Designing a nanobody against a putative sigma 54 modulation protein

The target is the putative sigma 54 modulation protein/ribosomal protein S30EA from Burkholderiales.

Target sequence: MKLALQVVFRDIPKSDAVEVAVRKHAAKLDEFCDHLMSCRVTVEESAKHKHQGKLYSVHIDAKLPGKQISSTRHHENEDVYVAIRDAFDAVKRRLEDHVRMERGQTKPHEPLVQGRVVRLFEEGHGFIEDADGNEYYFDRASLLHPSFEKLEIGVPVEFLAELAAQGRQAKRVSAARQQVASSP

Starting nanobody, with each chain numbered sequentially rather than by an antibody scheme: EVQLLESGGGLVQPGGSLRLSCAASGRTSSISVMGWFRQAPGKGREFVATILWRHDGTYYGDSVKGRFTISRDNSKNTAYLQMNSLRAEDTAVYYCAAITLTRGSITSAEDYNYWGQGTQVTVSS

Here is the predicted structure of the unmutated complex.
């Protein structure tokens, strides 16, 4: 395997079995994409469901020449191996879209995330909340439509989720086509 | 409710440095923005610096840009103001402030709905 793989266990004990499973999935990803330079996989315990036992959270950052592709959110499951599979499936889909774009194919495959506007500041900064309660930063440059000044709290939006160094952020933000009909 | 507690004020010589801290307690999950304002005797409150609490966007008043740095530590619910190259005109009471509302201006004191008690910073020979 030519891929530089880093497996990080955050706040949980290191597991050889989990590491082997991660390496197996990473090897398959490396076979799919010759340009993949490195992959960092973080496995941690989530406290989100403290009444129902442990949830495992998996996040993947994959590096290509001049680009980084990541799973857009932490993949959680009671079964750590399911969380690993789901995270790698998300990254593979994003890699497939990247390969198609480099070959001049016209349709990016990244799924749009659904959310609603929860905070708006006059300097052109806002936040979107998804169904899981995660908040994503956006600014005027990331907003496709409507203009920032026409946005209201609670408006449903679609966006591309990204993990930046500063935190979760949204790109290509647009008001949902049927925002009035879908508002609770 | 949110409570804000400033610390780190004091007396310092011109050209010196000081770090202010603002610890937040209470319903800190509602905080959208943390900022610093200052007030010299007989003057209004002046915007100093602000940070987006859920994203590391930072903003500075013109008189402090390049000399002051705002940062945060979410694990401690604390904002910091590193003040370098201090001058006599930086002498003021420094107030930590927060916005918990979903709208407002991050540079206007009137939109900050929680305030600390203030800490004195004095720059003199």
């Amino acid at each position: 395997m030519k891929l530089a793989l880093q497996v990080v266990f955050r706040d949980i004990p290191k597991s050889d079995a989990v590491e082997v499973a991660v390496r197996k999935h990473a090897a398959k990803l490396d076979e799919f994409c010759d340009h993949l330079m490195s992959c960092r996989v973080t496995v941690e315990e989530s406290a989100k469901h403290k009444h129902q036992g442990k949830l495992y959270s998996v996040h993947i950052d994959a590096k290509l020449p001049g680009k980084q592709i990541s799973s857009t959110r932490h993949h959680e499951n009671e079964d750590v191996y399911v969380a690993i599979r789901d995270a790698f499936d998300a990254v593979k889909r994003r890699l497939e879209d990247h390969v198609r774009m480099e070959r001049g194919q016209t349709k990016p495959h990244e799924p749009l995330v659904q959310g609603r506007v929860v905070r708006l500041f006059e300097e052109g900064h806002g936040f979107i909340e998804d169904a899981d309660g995660n908040e994503y930063y956006f600014d005027r440059a990331s907003l496709l439509h409507p203009s920032f000044e026409k946005l209201e709290i609670g408006v449903p939006v679609e966006f591309l989720a990204e993990l930046a160094a500063q935190g979760r952020q949204a790109k290509r933000v647009s008001a949902a086509r049927q925002q009035v009909a879908s508002s609770p | 409710e949110v409570q804000l507690l400033e610390s780190g004020g004091g007396l310092v010589q011109p050209g010196g440095s000081l770090r202010l801290s603002c610890a937040a307690s209470g319903r800190t999950s509602s905080i959208s923005v943390m900022g610093w304002f200052r007030q010299a005797p007989g003057k209004g409150r002046e915007f100093v610096a602000t940070i987006l609490w859920r994203h590391d966007g930072t903003y500075y008043g013109d008189s402090v840009k390049g000399r002051f740095t705002i940062s945060r530590d979410n694990s401690k619910n604390t904002a910091y103001l590193q003040m370098n190259s201090l001058r006599a005109e930086d002498t003021a009471v420094y107030y930590c402030a927060a916005i918990t509302l979903t709208r407002g201006s991050i540079t206007s004191a009137e939109d900050y709905n929680y305030w600390g008690q203030g800490t004195q910073v004095t720059v003199s020979s």

All structures and outcomes here are a structural model's predictions, plausible but untested by experiment.

1. The change Thr107Arg replaces a threonine in the binder's CDR3 loop that only grazes target Glu123. Computed binding goes down, so the starting design remains the running best. The variant cannot be placed reliably on the target, leaving the cause unclear. A positive charge near a glutamate evidently does not guarantee a gain.

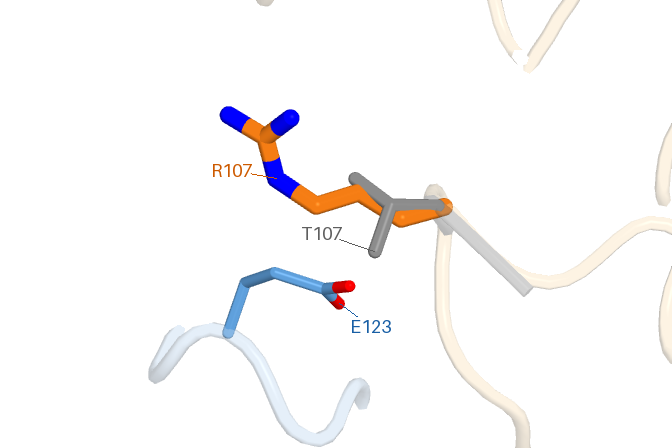
Thr107Arg beside target Glu123, with the old side chain gray, the new one orange and the target residue blue. Each close-up shows one of several predicted models, with close polar atoms joined by dashes; the discussion ignores those that don't recur across predictions.

2. This variant combines Leu52Pro in CDR2 with Thr107Val. Leu52 rests against target His125 and Tyr137, while Thr107 brushes target Glu123. Computed binding goes down sharply. No dependable bound structure emerges. Proline may distort CDR2 while removing leucine's contacts, but its effect cannot be separated from the valine's.

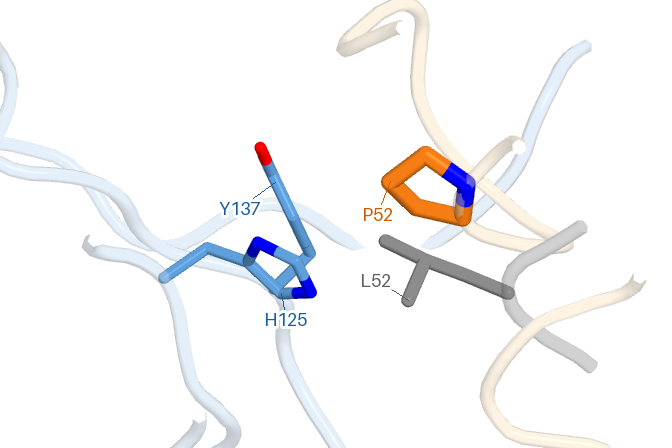
Leu52Pro with target His125 and Tyr137.

3. Ser32Asn in CDR1 accompanies Ser105Asn in CDR3. Ser32 hydrogen-bonds to target Arg119 and touches target Phe121; Ser105 lies against target Glu122 and hydrogen-bonds to target Glu123. The pair sends computed binding far down. The binder's placement becomes uncertain, perhaps because one or both sites need a short hydroxyl side chain instead of a bulkier amide.

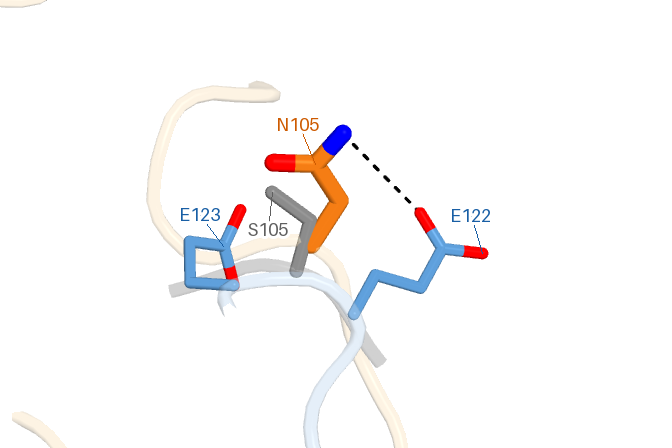
Ser105Asn with target Glu122 and Glu123.

4. Leu52Phe is paired with Leu101Arg in CDR3. Leu52 contacts target His125 and Tyr137, whereas Leu101 only skims target Arg119 and Phe121. Computed binding goes up, and both changes enter the running best. Phe52 gives up target Tyr137 and nestles among target Phe121, His125 and Phe127, while Arg101 hardly reaches Phe121. Fitting a ring among other rings is the likelier explanation, although neither change is tested alone.

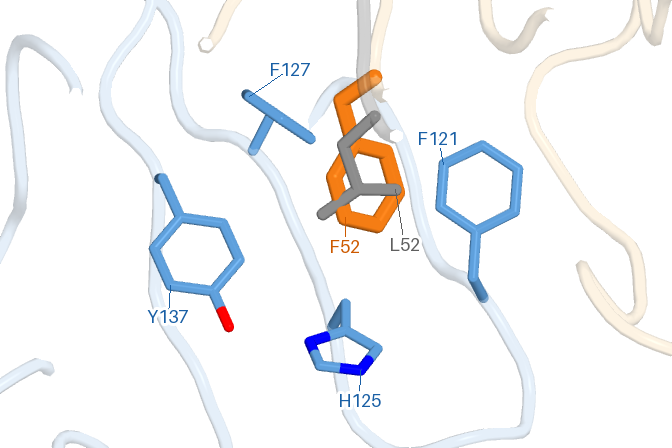
Leu52Phe with target Phe121, His125, Phe127 and Tyr137.

5. Trp53Val in CDR2 comes with Ile106Ala in CDR3. Trp53 has no lasting target contact; Ile106 presses against target Phe121 and Glu123, and its backbone hydrogen-bonds to that glutamate. Computed binding goes down. Ala106 keeps the backbone bond but loses the packing, and Val53 stays clear of the target. Either smaller side chain could contribute to the decline.

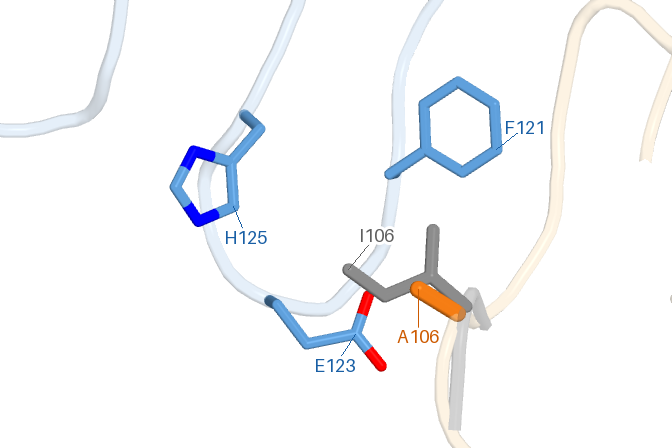
Ile106Ala with target Phe121, Glu123 and His125.

6. Phe52Lys and Arg54Tyr both alter CDR2. Phe52 sits among target Phe121, His125 and Phe127, and Arg54 lies near the similarly charged target Arg119. Computed binding goes down steeply, with no trustworthy bound arrangement. A charged lysine among the rings may cost more than easing the repulsion saves, though the tyrosine could also be responsible.

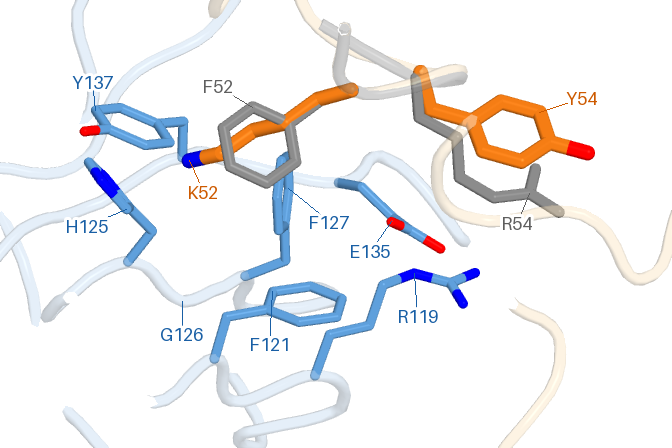
Phe52Lys and Arg54Tyr, overlaid on the earlier design's pose, with target residues including Arg119, Phe121, His125, Phe127 and Glu135.

7. Trp53Val is now made alone, at a position with no persistent hold on the target. Computed binding goes down. Valine makes no stable contact either, but binder His55 loses touch with target Phe127 and Gln166, and binder Thr107 loses a backbone hydrogen bond to target Glu123. Although other contacts form, the losses suggest that tryptophan helps shape CDR2.

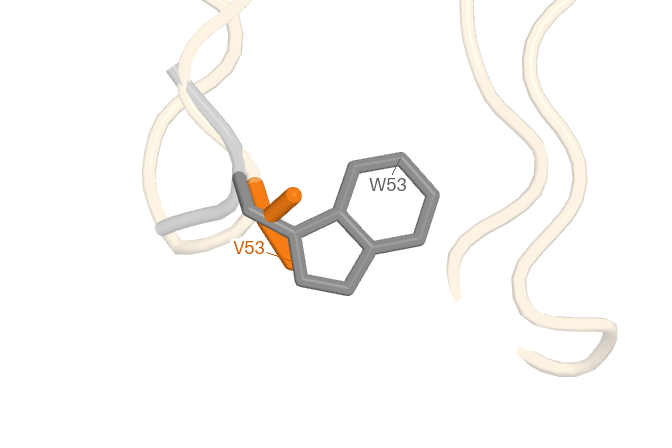
Trp53Val, with the old binder overlaid on the new pose and no target residue near enough to draw.

8. Phe52Tyr adds a hydroxyl to the binder ring that contacts target Phe121, His125 and Phe127. Computed binding goes up, making Tyr52 with Arg101 the running best. Tyrosine keeps those contacts and adds a hydrogen bond to target His125, while binder His55 gains one to target Gln169. The site probably suits a ring with a polar tip because histidine offers both an aromatic surface and a bonding partner.

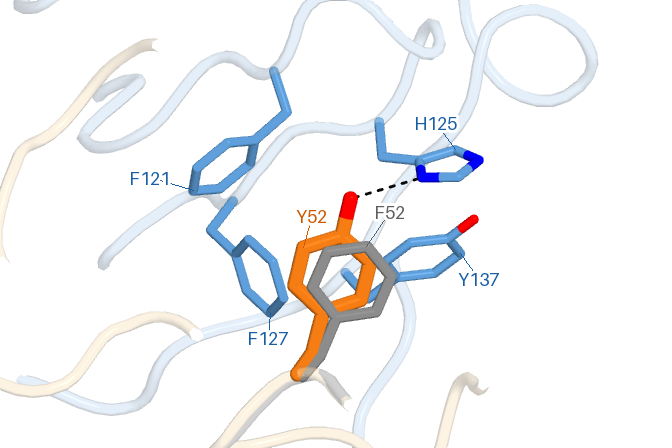
Phe52Tyr, with the old binder overlaid on the new pose, beside target Phe121, His125, Phe127 and Tyr137.

9. Trp53Val is tried beside the new Tyr52, where the tryptophan still lacks a stable target contact. Once more, computed binding goes down. Val53 does not engage the target; binder Asp56 loses its backbone pairing with target Gln166, while binder Gly104 gains one with target Leu120. An indirect effect on CDR2 again seems plausible.

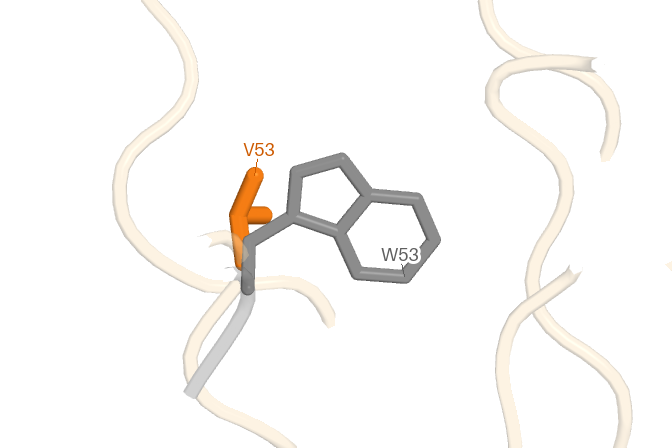
Trp53Val, with no target residue close enough to show.

10. Ile106Ala, on its own, shortens the side chain lying against target Phe121 and Glu123. Computed binding goes down by a wide margin. Alanine retains only the backbone hydrogen bond to Glu123, the binder shifts, and its Asp56 loses the backbone pairing with target Gln166. Isoleucine's nonpolar bulk appears to help seat the whole binder.

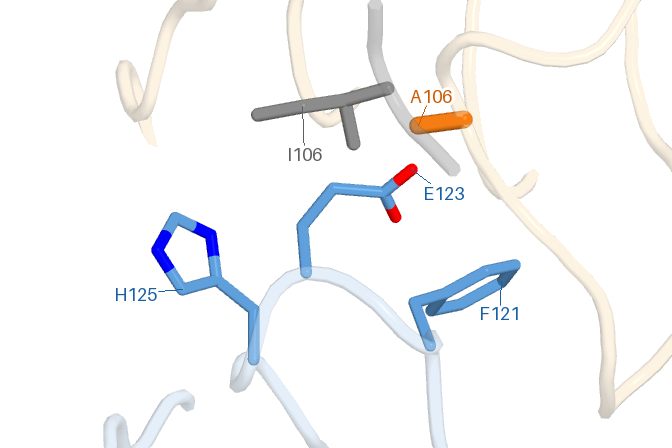
Ile106Ala beside target Phe121, Glu123 and His125.

11. Arg27Glu in CDR1 joins Ile106Ala. Arg27 lightly touches target Ala47, and Ile106 leans on target Phe121 and Glu123. Computed binding goes a long way down. Glu27 finds no lasting partner, Ala106 keeps just its backbone bond, and binder Tyr52 loses its hydrogen bond to target His125. Given its effect alone, the alanine could account for the drop.

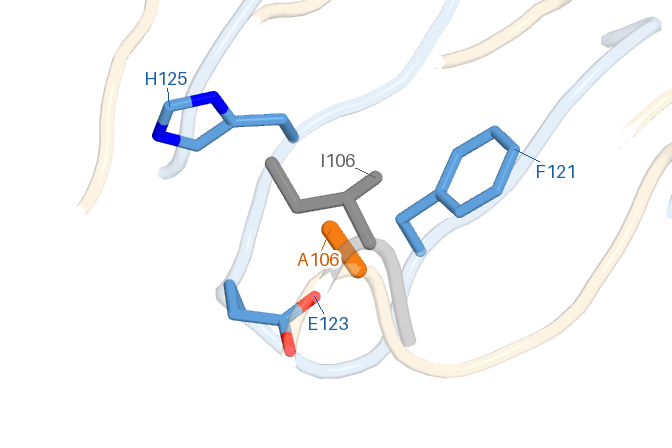
Ile106Ala, shown with target Phe121, Glu123 and His125.

12. His55Phe and Asp56Glu change neighbors in CDR2. His55 contacts target Phe127, Tyr137, Gln166, Gly167 and Gln169, hydrogen-bonding to the last; Asp56 touches target Gln166 and pairs with its backbone. Computed binding is essentially unchanged, and neither change is kept. Phe55 loses the hydrogen bond but adds contact with target Arg168, while Glu56 preserves the backbone pairing. Broader packing may offset the lost polar interactions.

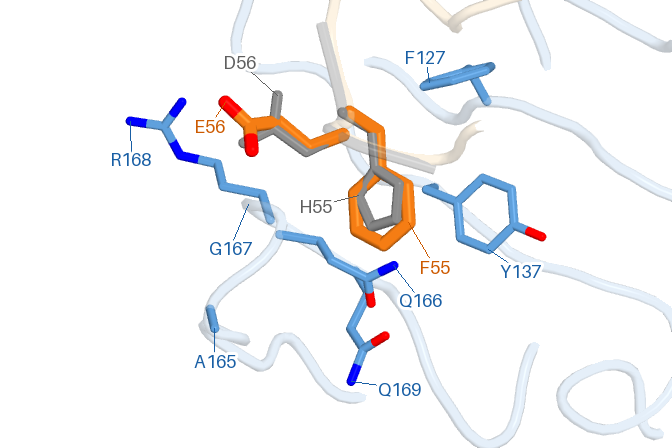
His55Phe and Asp56Glu with target Phe127, Tyr137 and Ala165 through Gln169.

13. Ile106Ser puts a small polar residue where isoleucine meets target Phe121 and Glu123. Computed binding goes down heavily. Serine keeps the backbone bond and adds a side-chain hydrogen bond to Glu123, but the packing disappears, as does the bond from binder Tyr52 to target His125. A new hydrogen bond apparently cannot replace nonpolar contact here.

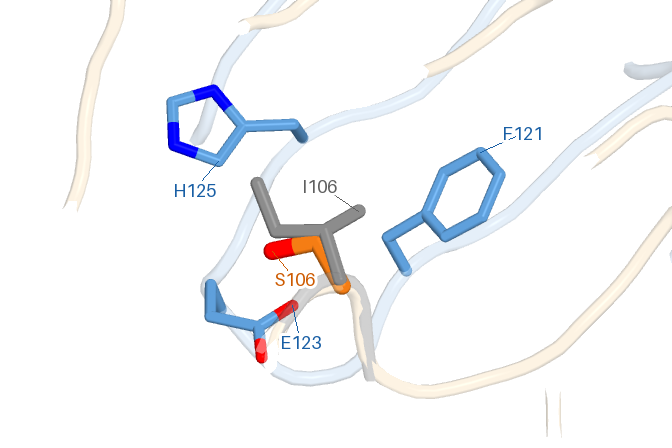
Ile106Ser with target Phe121, Glu123 and His125.

14. Ile106Pro alters both the side chain touching target Phe121 and the backbone bonded to target Glu123. The change takes computed binding far down, and the model finds no convincing placement. Proline lacks a backbone amide hydrogen and restricts loop geometry, so it may disrupt both interactions.

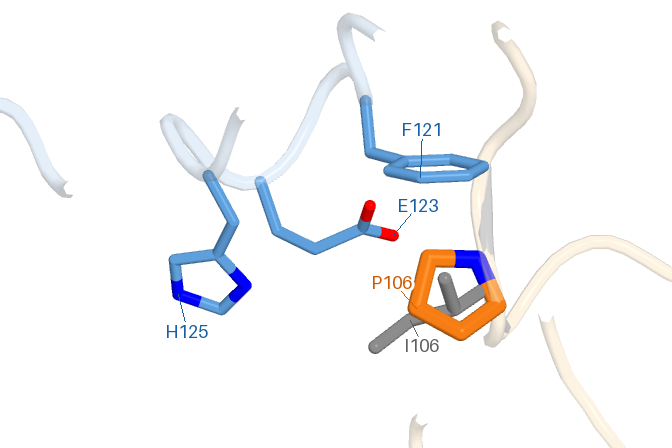
Ile106Pro, overlaid on the earlier design's pose, with target Phe121, Glu123 and His125.

15. Gly104His adds a side chain to a CDR3 residue whose backbone hydrogen-bonds to that of target Glu122. Computed binding goes down sharply. The complex is too uncertain to assign contacts. Such a close approach of backbones may leave no room for histidine, or may require a bend that favors glycine.

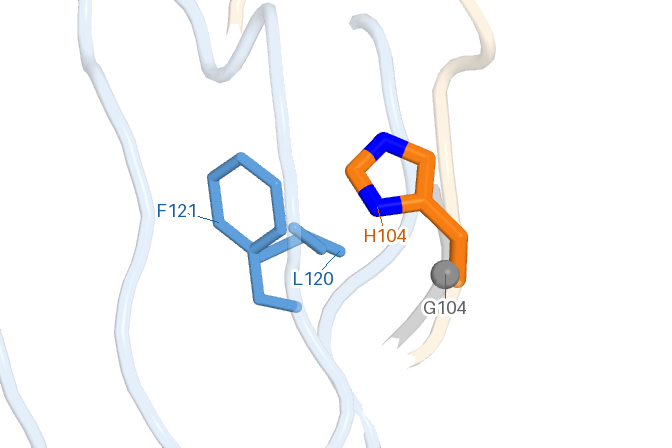
Gly104His with target Leu120 and Phe121.

16. Arg103Asn and Ser105Thr come together in CDR3. Arg103 rests on target Ile153, while Ser105 touches target Glu122 and hydrogen-bonds to target Glu123. Computed binding goes down greatly. Asn103 leaves Ile153 and merely grazes target Leu120 and Phe121; Thr105 stays against Glu122 but loses the hydrogen bond. Asparagine's shorter reach, threonine's added methyl group, or both may be to blame.

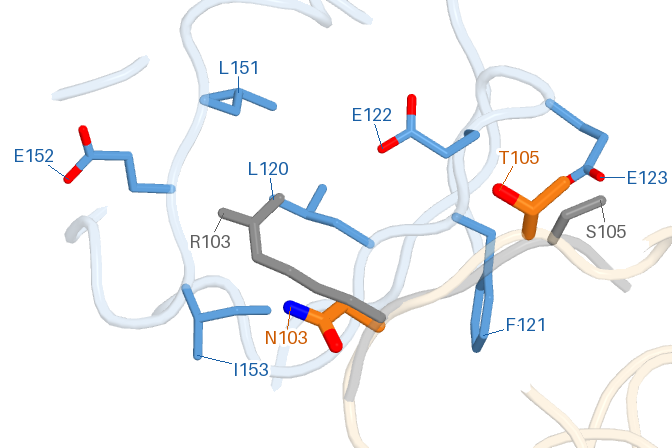
Arg103Asn and Ser105Thr with target Leu120 through Glu123 and Leu151 through Ile153.

17. Gly104Leu places a nonpolar side chain on the glycine paired with the backbone of target Glu122. Computed binding goes down steeply, and no reliable complex is predicted. Since histidine and leucine fare alike, crowding or backbone geometry is a likelier cause than polarity.

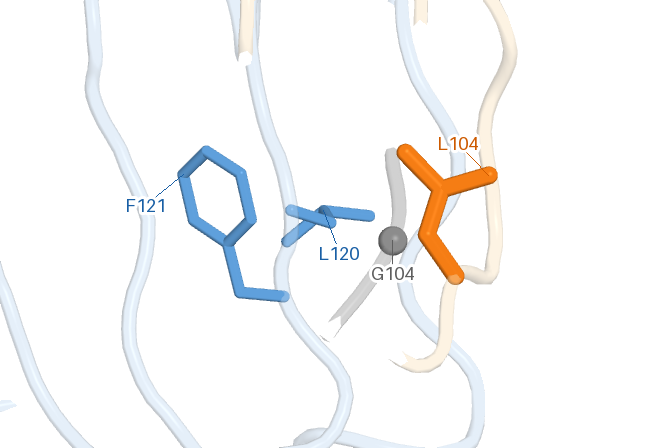
Gly104Leu with target Leu120 and Phe121.

The overall best is variant 8, which carries Leu52Tyr and Leu101Arg. Its computed binding is far above that of the starting design, and its interface is predicted with moderate confidence.

Final sequence: EVQLLESGGGLVQPGGSLRLSCAASGRTSSISVMGWFRQAPGKGREFVATIYWRHDGTYYGDSVKGRFTISRDNSKNTAYLQMNSLRAEDTAVYYCAAITRTRGSITSAEDYNYWGQGTQVTVSS

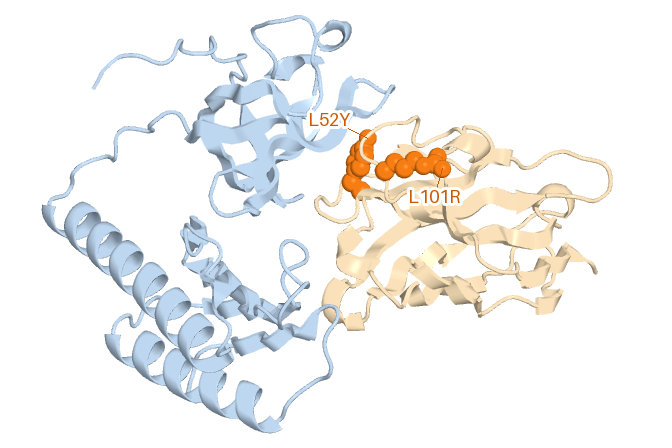
The whole final complex, with the target pale blue, the binder pale orange and side chains that differ from the start as orange spheres.

The predictions favor a binder that covers the target's aromatic patch of Phe121, His125 and Phe127. Binder position 52 does best with tyrosine, which combines ring packing with a hydrogen bond. Position 106 favors the nonpolar bulk of isoleucine against target Phe121 and Glu123. There is more latitude at binder positions 55 and 56, where phenylalanine with glutamate does about as well as histidine with aspartate.

They also favor keeping CDR3 close along target Leu120 to Glu123, with backbone hydrogen bonds from binder Thr102, Gly104, Ile106 and Thr107. Binder Trp53 is worth retaining despite having no stable target contact. Binder Ser32, Arg54, Arg103 and Ser105 seem best left alone, though they are changed only in pairs, and the contribution of Arg101 is unresolved. The binder changes to avoid are bulky side chains at 104, small residues or proline at 106, valine at 53, arginine at 107 and, less certainly, proline or lysine at 52.